# Nanobody designs against cytochrome c from Rhodocyclales

The target is cytochrome c from Rhodocyclales: MKKKLAHLALAAVLAGSAFTASGAVDEDFMRNVEDTFKSADSAIGLKDAKTATADARELEKMFKEVVDHYVKKGDAEEGVKLSEKSIALSTKIVTTVAANDFDSAAAASAELGRACKTCHNVYKQD

The starting nanobody, numbered sequentially like the target, is: QVQLVETGGGLVQPGGSLRLSCTASGFTFPIPVVTWYRQAPGKQRELVAVIYIDTGSANYTDSVRGRFTISRDNTKNMVYLQMNSLKPEDTAVYYCNVNADDSWGQGTQVTVSS

The predicted pose of the binder on its target:
């Protein structure tokens, strides 16, 4: 049984539906980050501005939680800097999509994918 | 190219206060986050505080929580670090950084001594 977290309900709510991330940065949270990134990257490739924007704004929120995680650790400069870069790239996706500049959005998404992999590797070393 | 200018440092006695300012210019896109770091002589640079520019929401390391306040004034493109109840261990060069850029300004020296 169960997929009680109805994937449908999360996907169907355009007005800022929150998935059930608990605020703890764990493997499930990082998987959700990766899945959200893949959705954004696909939406950019399809020039789906609405989905790309919604996903990129969710990525901003999720990477802020990662920054907050590393701030509490106090000596994780690399983790903080990678997470801040990921916020900046997510914001760039929002602004370039709003400007209908999908080439720049795709470039930002490609750079974000590289930063996500590096951030994930730093997280596992904790 | 990004240029960062930190100001407001100085010599202060324990228990005193200082307000640091960060001005950032030369950006080609919005700045979503600004971070303060500090580096004491012979030590690695360490994080102090972060502010998210869109919301004004902030976070702090445990060593400064409750004593320092980071804030912004978007009309002036300024970020501030209000430092209260200063201790000798707060002595350091303080730097602001934007978008995790590896470009650092000159910093501003804070010295807390009796």
């Amino acid at each position: 049984m169960k997929k009680k977290l109805a994937h449908l309900a999360l996907a169907a709510v355009l007005a800022g539906s929150a998935f059930t991330a608990s605020g703890a940065v764990d493997e499930d949270f990082m998987r959700n980050v990766e899945d959200t990134f893949k959705s954004a990257d696909s939406a950019i490739g399809l020039k789906d501005a609405k989905t790309a924007t919604a996903d990129a704004r969710e990525l901003e929120k999720m990477f802020k939680e990662v920054v907050d995680h590393y701030v509490k650790k106090g000596d994780a400069e690399e983790g903080v800097k990678l997470s801040e870069k990921s916020i900046a790239l997510s914001t760039k996706i929002v602004t370039t999509v709003a400007a209908n500049d999908f080439d720049s959005a795709a470039a930002a998404s490609a750079e974000l994918g590289r930063a996500c992999k590096t951030c994930h590797n730093v997280y596992k070393q904790d | 190219q990004v240029q960062l200018v930190e100001t407001g440092g100085g010599l202060v006695q324990p228990g005193g206060s200082l307000r640091l300012s960060c001005t950032a210019s030369g950006f080609t896109f919005p700045i979503p986050v600004v971070t303060w770091y500090r580096q004491a002589p012979g030590k690695q640079r360490e994080l102090v505080a972060v502010i998210y520019i869109d919301t004004g929401s902030a976070n702090y390391t445990d060593s400064v929580r409750g004593r320092f306040t980071i804030s912004r004034d978007n009309t002036k493109n300024m970020v501030y670090l209000q430092m209260n109840s200063l201790k000798p261990e707060d002595t350091a060069v303080y730097y602001c950084n934007v978008n995790a850029d590896d470009s650092w300004g000159q910093g501003t020296q804070v010295t807390v001594s009796s």

All structures and binding changes here come from a computer model's assessment of each variant's interface, and none is measured.

## CDR1 and CDR2 facing target Lys64, Asp68 and Glu84

The first mutant, p.Tyr52Glu in CDR2, is strongly disfavored by the calculation. The binder's Tyr52 rests against target Lys64 and Val67 and hydrogen bonds to both the Lys64 backbone and Asp68. With glutamate, the model finds no reliable placement for the nanobody. Losing the ring and bringing a negative charge toward Asp68 are both plausible causes.

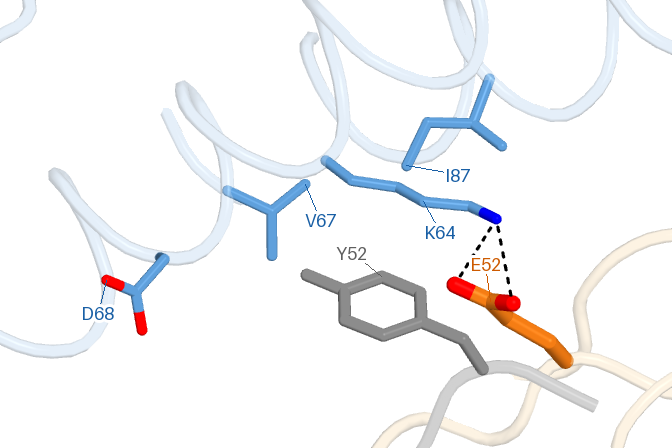
The p.Tyr52Glu edit beside target Lys64, Val67, Asp68 and Ile87, with the old side chain gray, the new one orange and target residues blue. Here and below, any dashes link polar atoms that lie close in one sampled model; the text follows the consensus of the predictions, so the two can differ.

Predicted binding is sharply reduced by p.Thr35Arg in CDR1. Threonine hydrogen bonds to target Glu84, and although arginine could in principle pair with that carboxylate, no dependable complex emerges. The long side chain probably lacks room. The starting design remains the baseline.

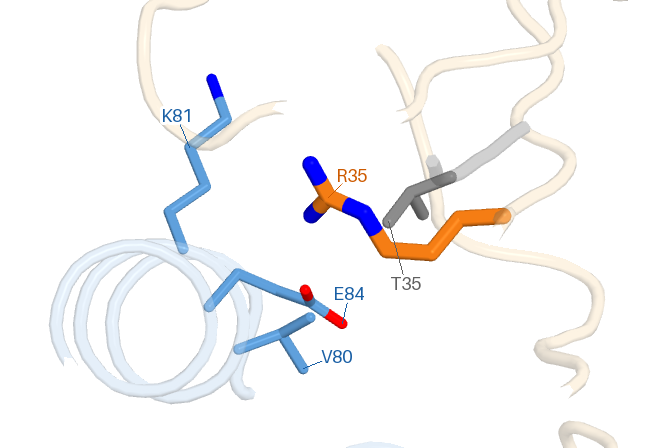
The p.Thr35Arg edit with target Val80, Lys81 and Glu84.

The charge reversal p.Asp54Arg in CDR2 is predicted to be very harmful. Aspartate forms a salt bridge with target Lys64, whereas the arginine mutant has no settled binding geometry. Replacing an attractive pair with two positive groups is a likely explanation.

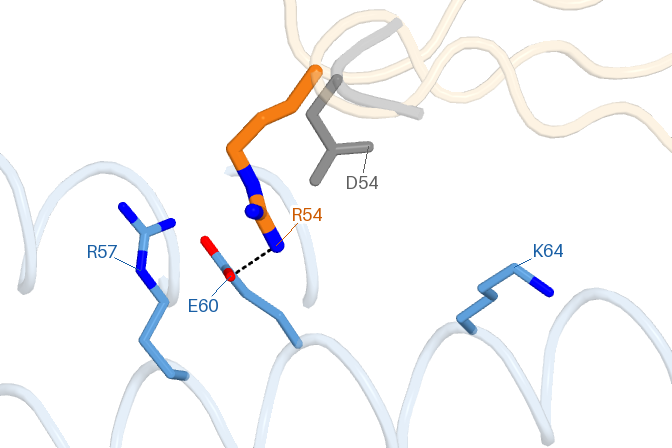
The p.Asp54Arg edit with target Arg57, Glu60 and Lys64.

Back in CDR1, p.Thr35Tyr is predicted to diminish binding greatly. Tyrosine keeps a hydroxyl but carries it on a large ring, far from where threonine's meets target Glu84. The model cannot place this mutant with confidence, which again suggests crowding.

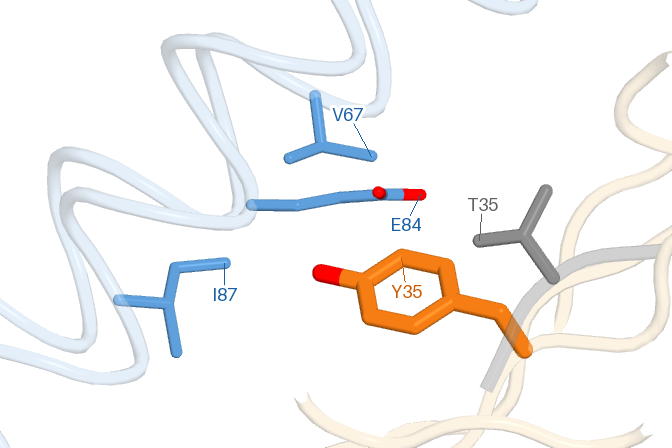
The p.Thr35Tyr edit with target Val67, Glu84 and Ile87.

## CDR3 at target Lys81

With p.Asp102Ala in CDR3, predicted binding is improved, and this mutant becomes the baseline. Aspartate forms a salt bridge with target Lys81, while alanine makes no consistent contact. Elsewhere, binder Val50 and Thr61 meet target Val71 in place of Asn59, binder Asn99 reaches Lys85, and framework Arg45 no longer sits near the like charge of Lys81. A small shift in the fit may be worth more than the lost ion pair.

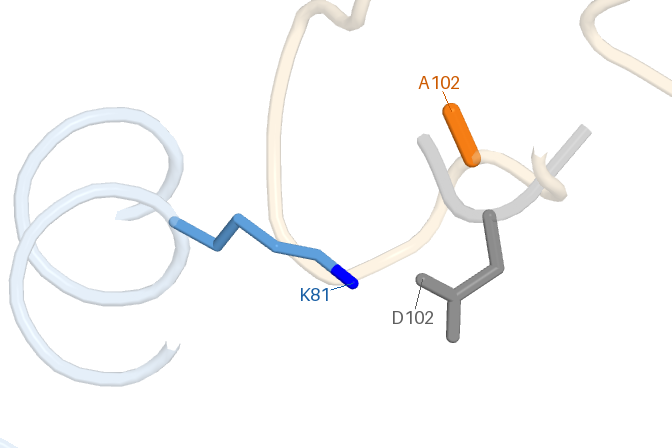
The p.Asp102Ala edit with target Lys81.

## CDR2 and CDR1 across the target helices

The calculation strongly disfavors p.Tyr52Leu. In the current baseline, tyrosine lies against target Lys64 and Asp68 and retains both hydrogen bonds. Leucine offers a hydrophobic surface without the ring or hydroxyl, and the complex becomes uncertain. Together with the glutamate mutant, this suggests that the site needs tyrosine's combination of shape and polarity.

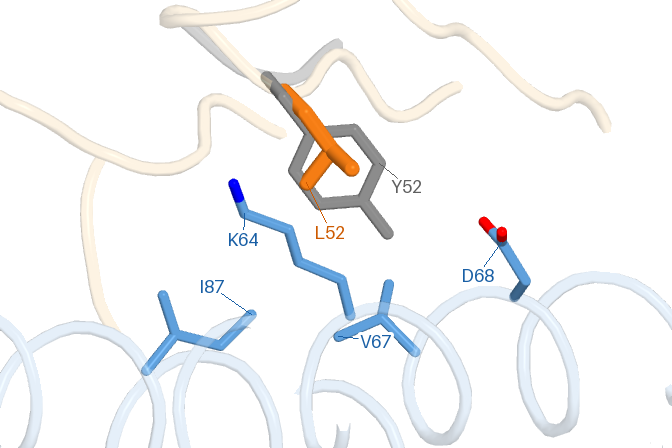
The p.Tyr52Leu edit with target Lys64, Val67, Asp68 and Ile87.

Combining p.Pro32Ser and p.Thr35Glu in CDR1 is predicted to be very harmful. In the baseline, proline touches target Ile87 and Ala88, and threonine bonds to Glu84. The double mutant has no trustworthy docked structure. Serine trades away a nonpolar surface and glutamate adds length and charge near Glu84, but their effects cannot be separated.

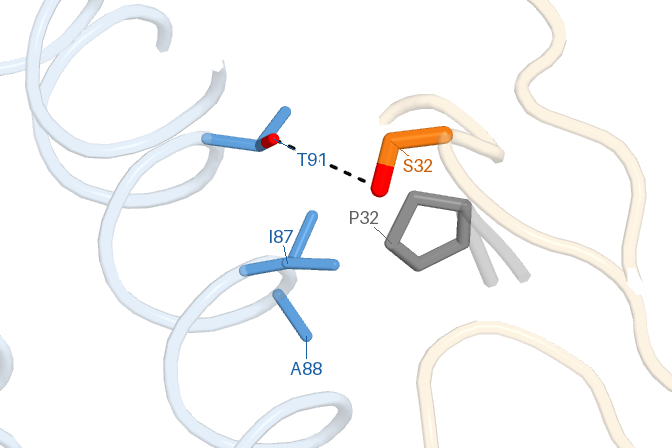
The p.Pro32Ser edit with target Ile87, Ala88 and Thr91.

## CDR3 along target Lys81 to Lys85

Predicted binding is reduced by p.Asn99Gly. The binder's asparagine lies against target Glu84 and Lys85, whereas glycine only grazes Lys81 and Glu84. Neighboring Ala100 also loses its backbone hydrogen bond with target Lys81 and its contact with Leu82. Glycine may loosen the loop as well as remove surface, and the edit is not kept.

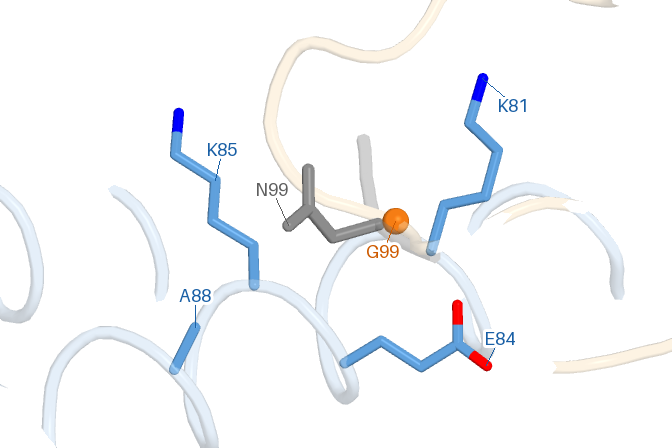
The p.Asn99Gly edit with target Lys81, Glu84, Lys85 and Ala88.

The pair p.Asp54Glu in CDR2 and p.Asp101Ser in CDR3 is heavily disfavored by the calculation. Asp54 pairs with target Lys64, and Asp101 rests on Lys85 and forms a salt bridge with it, despite the nearby negative charge of Glu111. One edit lengthens an acidic side chain and the other removes one. No convincing complex results, and either edit could be responsible.

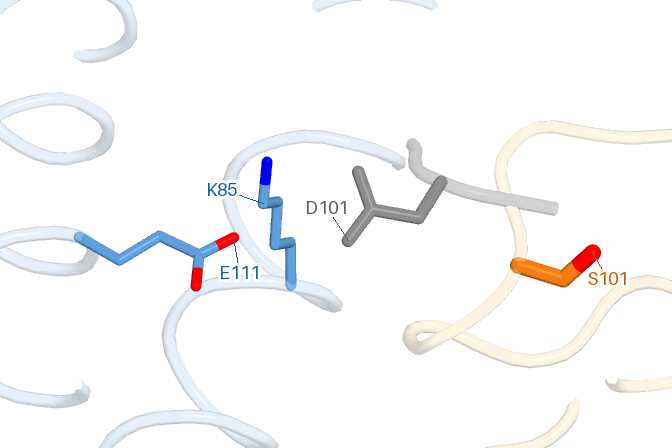
The p.Asp101Ser edit with target Lys85 and Glu111.

## CDR1 from target Glu84 to Lys92

The edit p.Val33Arg is predicted to diminish binding severely. The binder's compact valine sits against target Glu84, and with arginine the model no longer settles on a binding mode. As at position 35, a complementary charge apparently cannot make up for a much longer side chain.

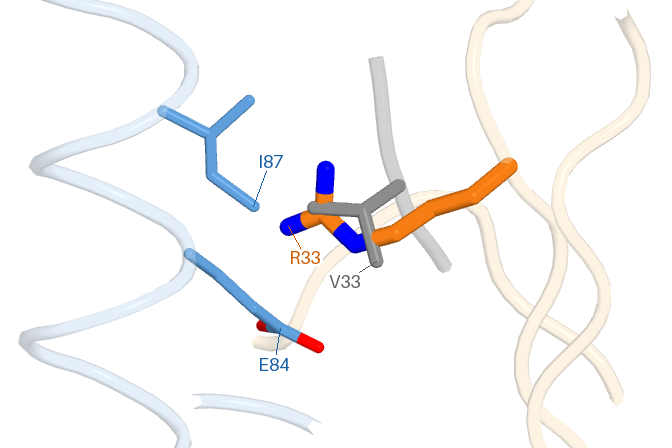
The p.Val33Arg edit with target Glu84 and Ile87.

Under p.Thr35Ala, predicted binding is greatly reduced. The hydrogen bond to target Glu84 disappears, and alanine only brushes that residue. Binder Tyr52 also loses its packing against Asp68, though Asn59 regains Val71. Small size alone is evidently insufficient, and the carboxylate may need a polar neighbor.

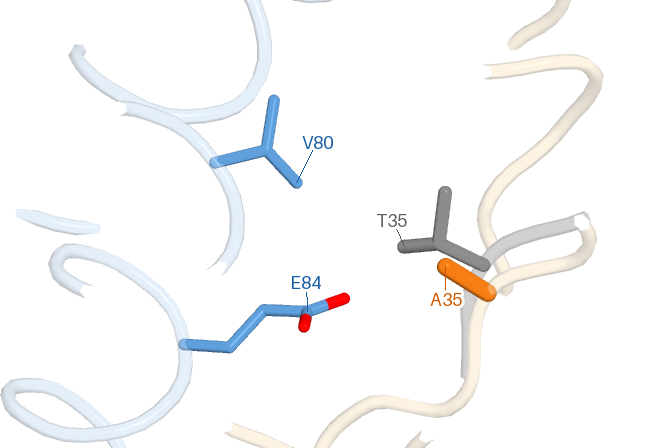
The p.Thr35Ala edit with target Val80 and Glu84.

Together, p.Phe29Asp and p.Thr35Ser are predicted to boost binding, and both enter the baseline. Phenylalanine touches target Ala88, while aspartate instead lies against Lys92 and forms a salt bridge with it. Serine preserves the hydrogen bond to Glu84. Binder Pro30 gains contacts with Thr91 and Lys92, and Asn59 replaces Thr61 at Val71. The new ion pair is an appealing explanation, but neither edit is tested alone.

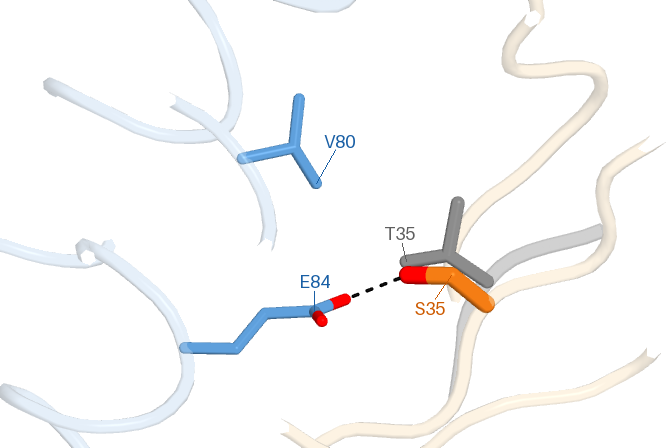
The p.Thr35Ser edit with target Val80 and Glu84.

## The base of CDR3 and the loops around it

In CDR3, p.Asn97Ile is predicted to be harmful. Asparagine makes only marginal contact with target Lys81, and isoleucine has no lasting contact at all. The losses occur elsewhere: binder Pro30 leaves Lys92, Ala100 leaves Leu82, and framework Trp104 leaves Glu77. Asn97 may therefore help position its neighbors, and it stays in the baseline.

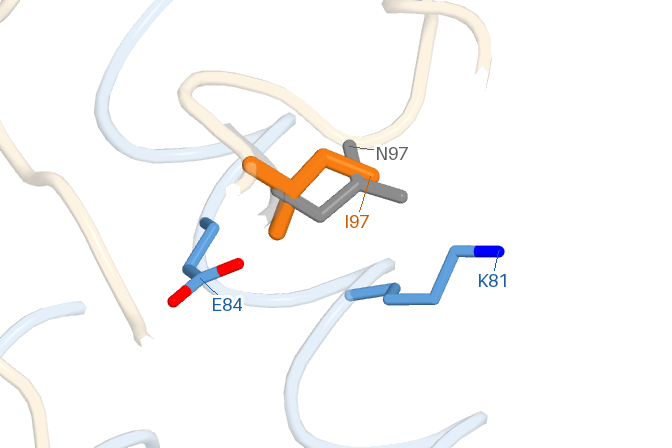
The p.Asn97Ile edit with target Lys81 and Glu84.

The CDR1 mutant p.Ser35Tyr is strongly disfavored by the calculation. Serine's hydrogen bond to target Glu84 gives way to a complex that cannot be modelled reliably. Tyrosine behaves the same way in both backgrounds, supporting the idea that this site has little spare room.

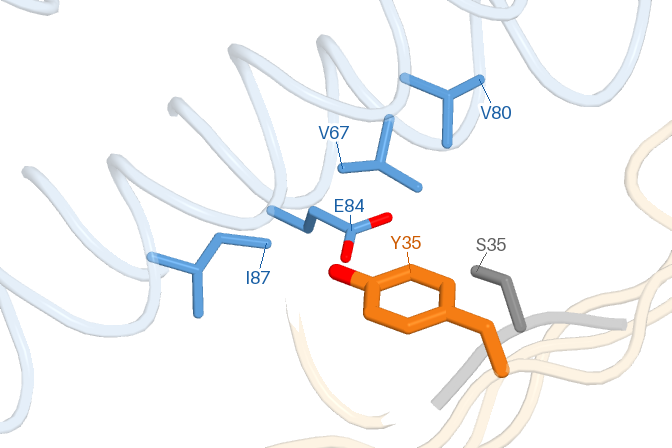
The p.Ser35Tyr edit with target Val67, Val80, Glu84 and Ile87.

Predicted binding is much reduced when p.Asp54Met accompanies p.Ala100Asp. Methionine cannot make the salt bridge from CDR2 to target Lys64. In CDR3, Ala100 nestles against Lys81, Leu82 and Lys85 and shares a backbone hydrogen bond with Lys81, so aspartate may fit poorly despite the nearby lysines. The mutant's placement is uncertain, and the loss cannot be assigned to either edit.

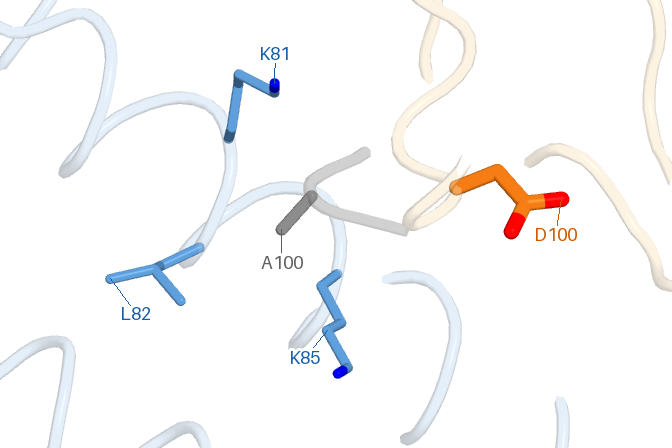
The p.Ala100Asp edit, laid onto the baseline's pose, with target Lys81, Leu82 and Lys85.

## CDR1 beside target Thr91 and Glu84

The edit p.Pro32Ala is predicted to be helpful and joins the baseline. Proline contacts target Ile87 and Ala88, whereas alanine meets Thr91. Binder Pro30 moves from Lys92 to Thr95, and Tyr52 gains Ile87. Against these gains, binder Val50 loses Val71, Asn99 loses Glu84, and Asp54 approaches the like charge of Glu60. Removing the proline ring may let CDR1 settle better along the helix, though the contacts alone do not explain the net gain.

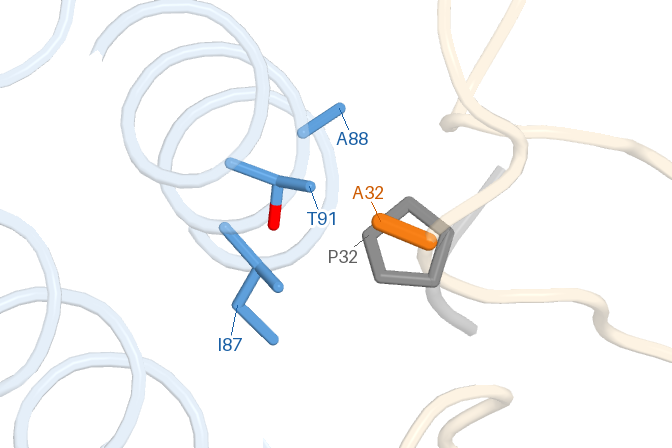
The p.Pro32Ala edit with target Ile87, Ala88 and Thr91.

With p.Ser35Asp, predicted binding is essentially unchanged, and the baseline keeps serine. The hydrogen bond to target Glu84 is replaced by two acidic groups lying close together. That would ordinarily be costly, and the contacts do not explain the tolerance. It suggests that being short and polar matters more here than making this particular bond.

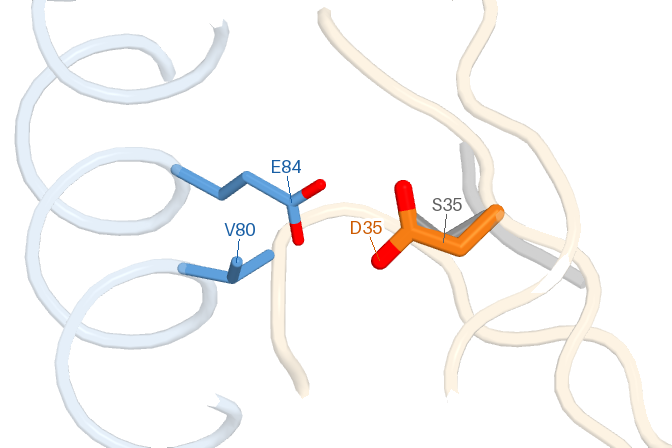
The p.Ser35Asp edit with target Val80 and Glu84.

## The interface as a whole

The best design carries p.Phe29Asp, p.Pro32Ala, p.Thr35Ser and p.Asp102Ala. Its predicted binding is greatly improved over the start, and its interface is modelled with confidence.

Its sequence is: QVQLVETGGGLVQPGGSLRLSCTASGFTDPIAVVSWYRQAPGKQRELVAVIYIDTGSANYTDSVRGRFTISRDNTKNMVYLQMNSLKPEDTAVYYCNVNADASWGQGTQVTVSS

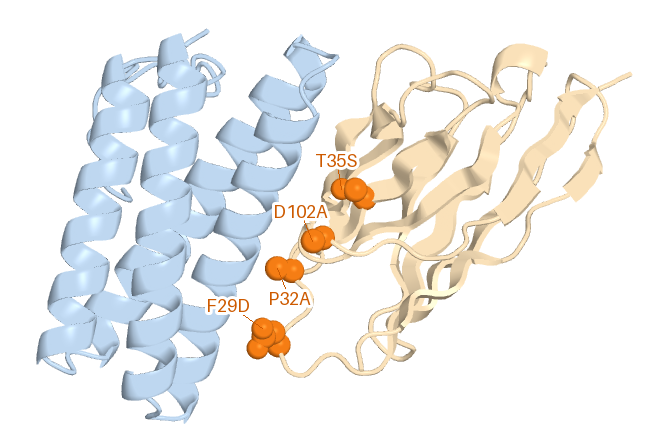
The whole final complex, with the target pale blue, the binder pale orange and side chains that differ from the start shown as orange spheres.

The predictions favor a binder that lies closely across the target's helices, with compact side chains facing Glu84. Binder position 33 suits valine, and position 35 suits a short polar residue: serine or threonine can hydrogen bond to Glu84, and aspartate is tolerated. Further along, alanine is preferred to proline at position 32, and Asp29, introduced together with Ser35, pairs with target Lys92.

In CDR2, the predictions favor Tyr52, whose ring and hydrogen bonds engage target Lys64, Val67, Asp68 and Ile87, and Asp54 opposite Lys64. In CDR3, they favor keeping Asn97 and Asn99, with alanine rather than aspartate at position 102. Ala100 and Asp101 contact the target around Lys81, but are only changed in double mutants. The framework also contributes, with Tyr37 and Arg45 at target Glu77, Leu47 on Val71 and Val80, and Trp104 on Lys81, although no edit tests these positions.

The calculation argues against arginine at binder positions 33, 35 and 54, tyrosine or alanine at 35, glutamate or leucine at 52, isoleucine at 97 and glycine at 99. Charge matching alone is a poor guide on this surface, where the predictions appear to favor a close fit first.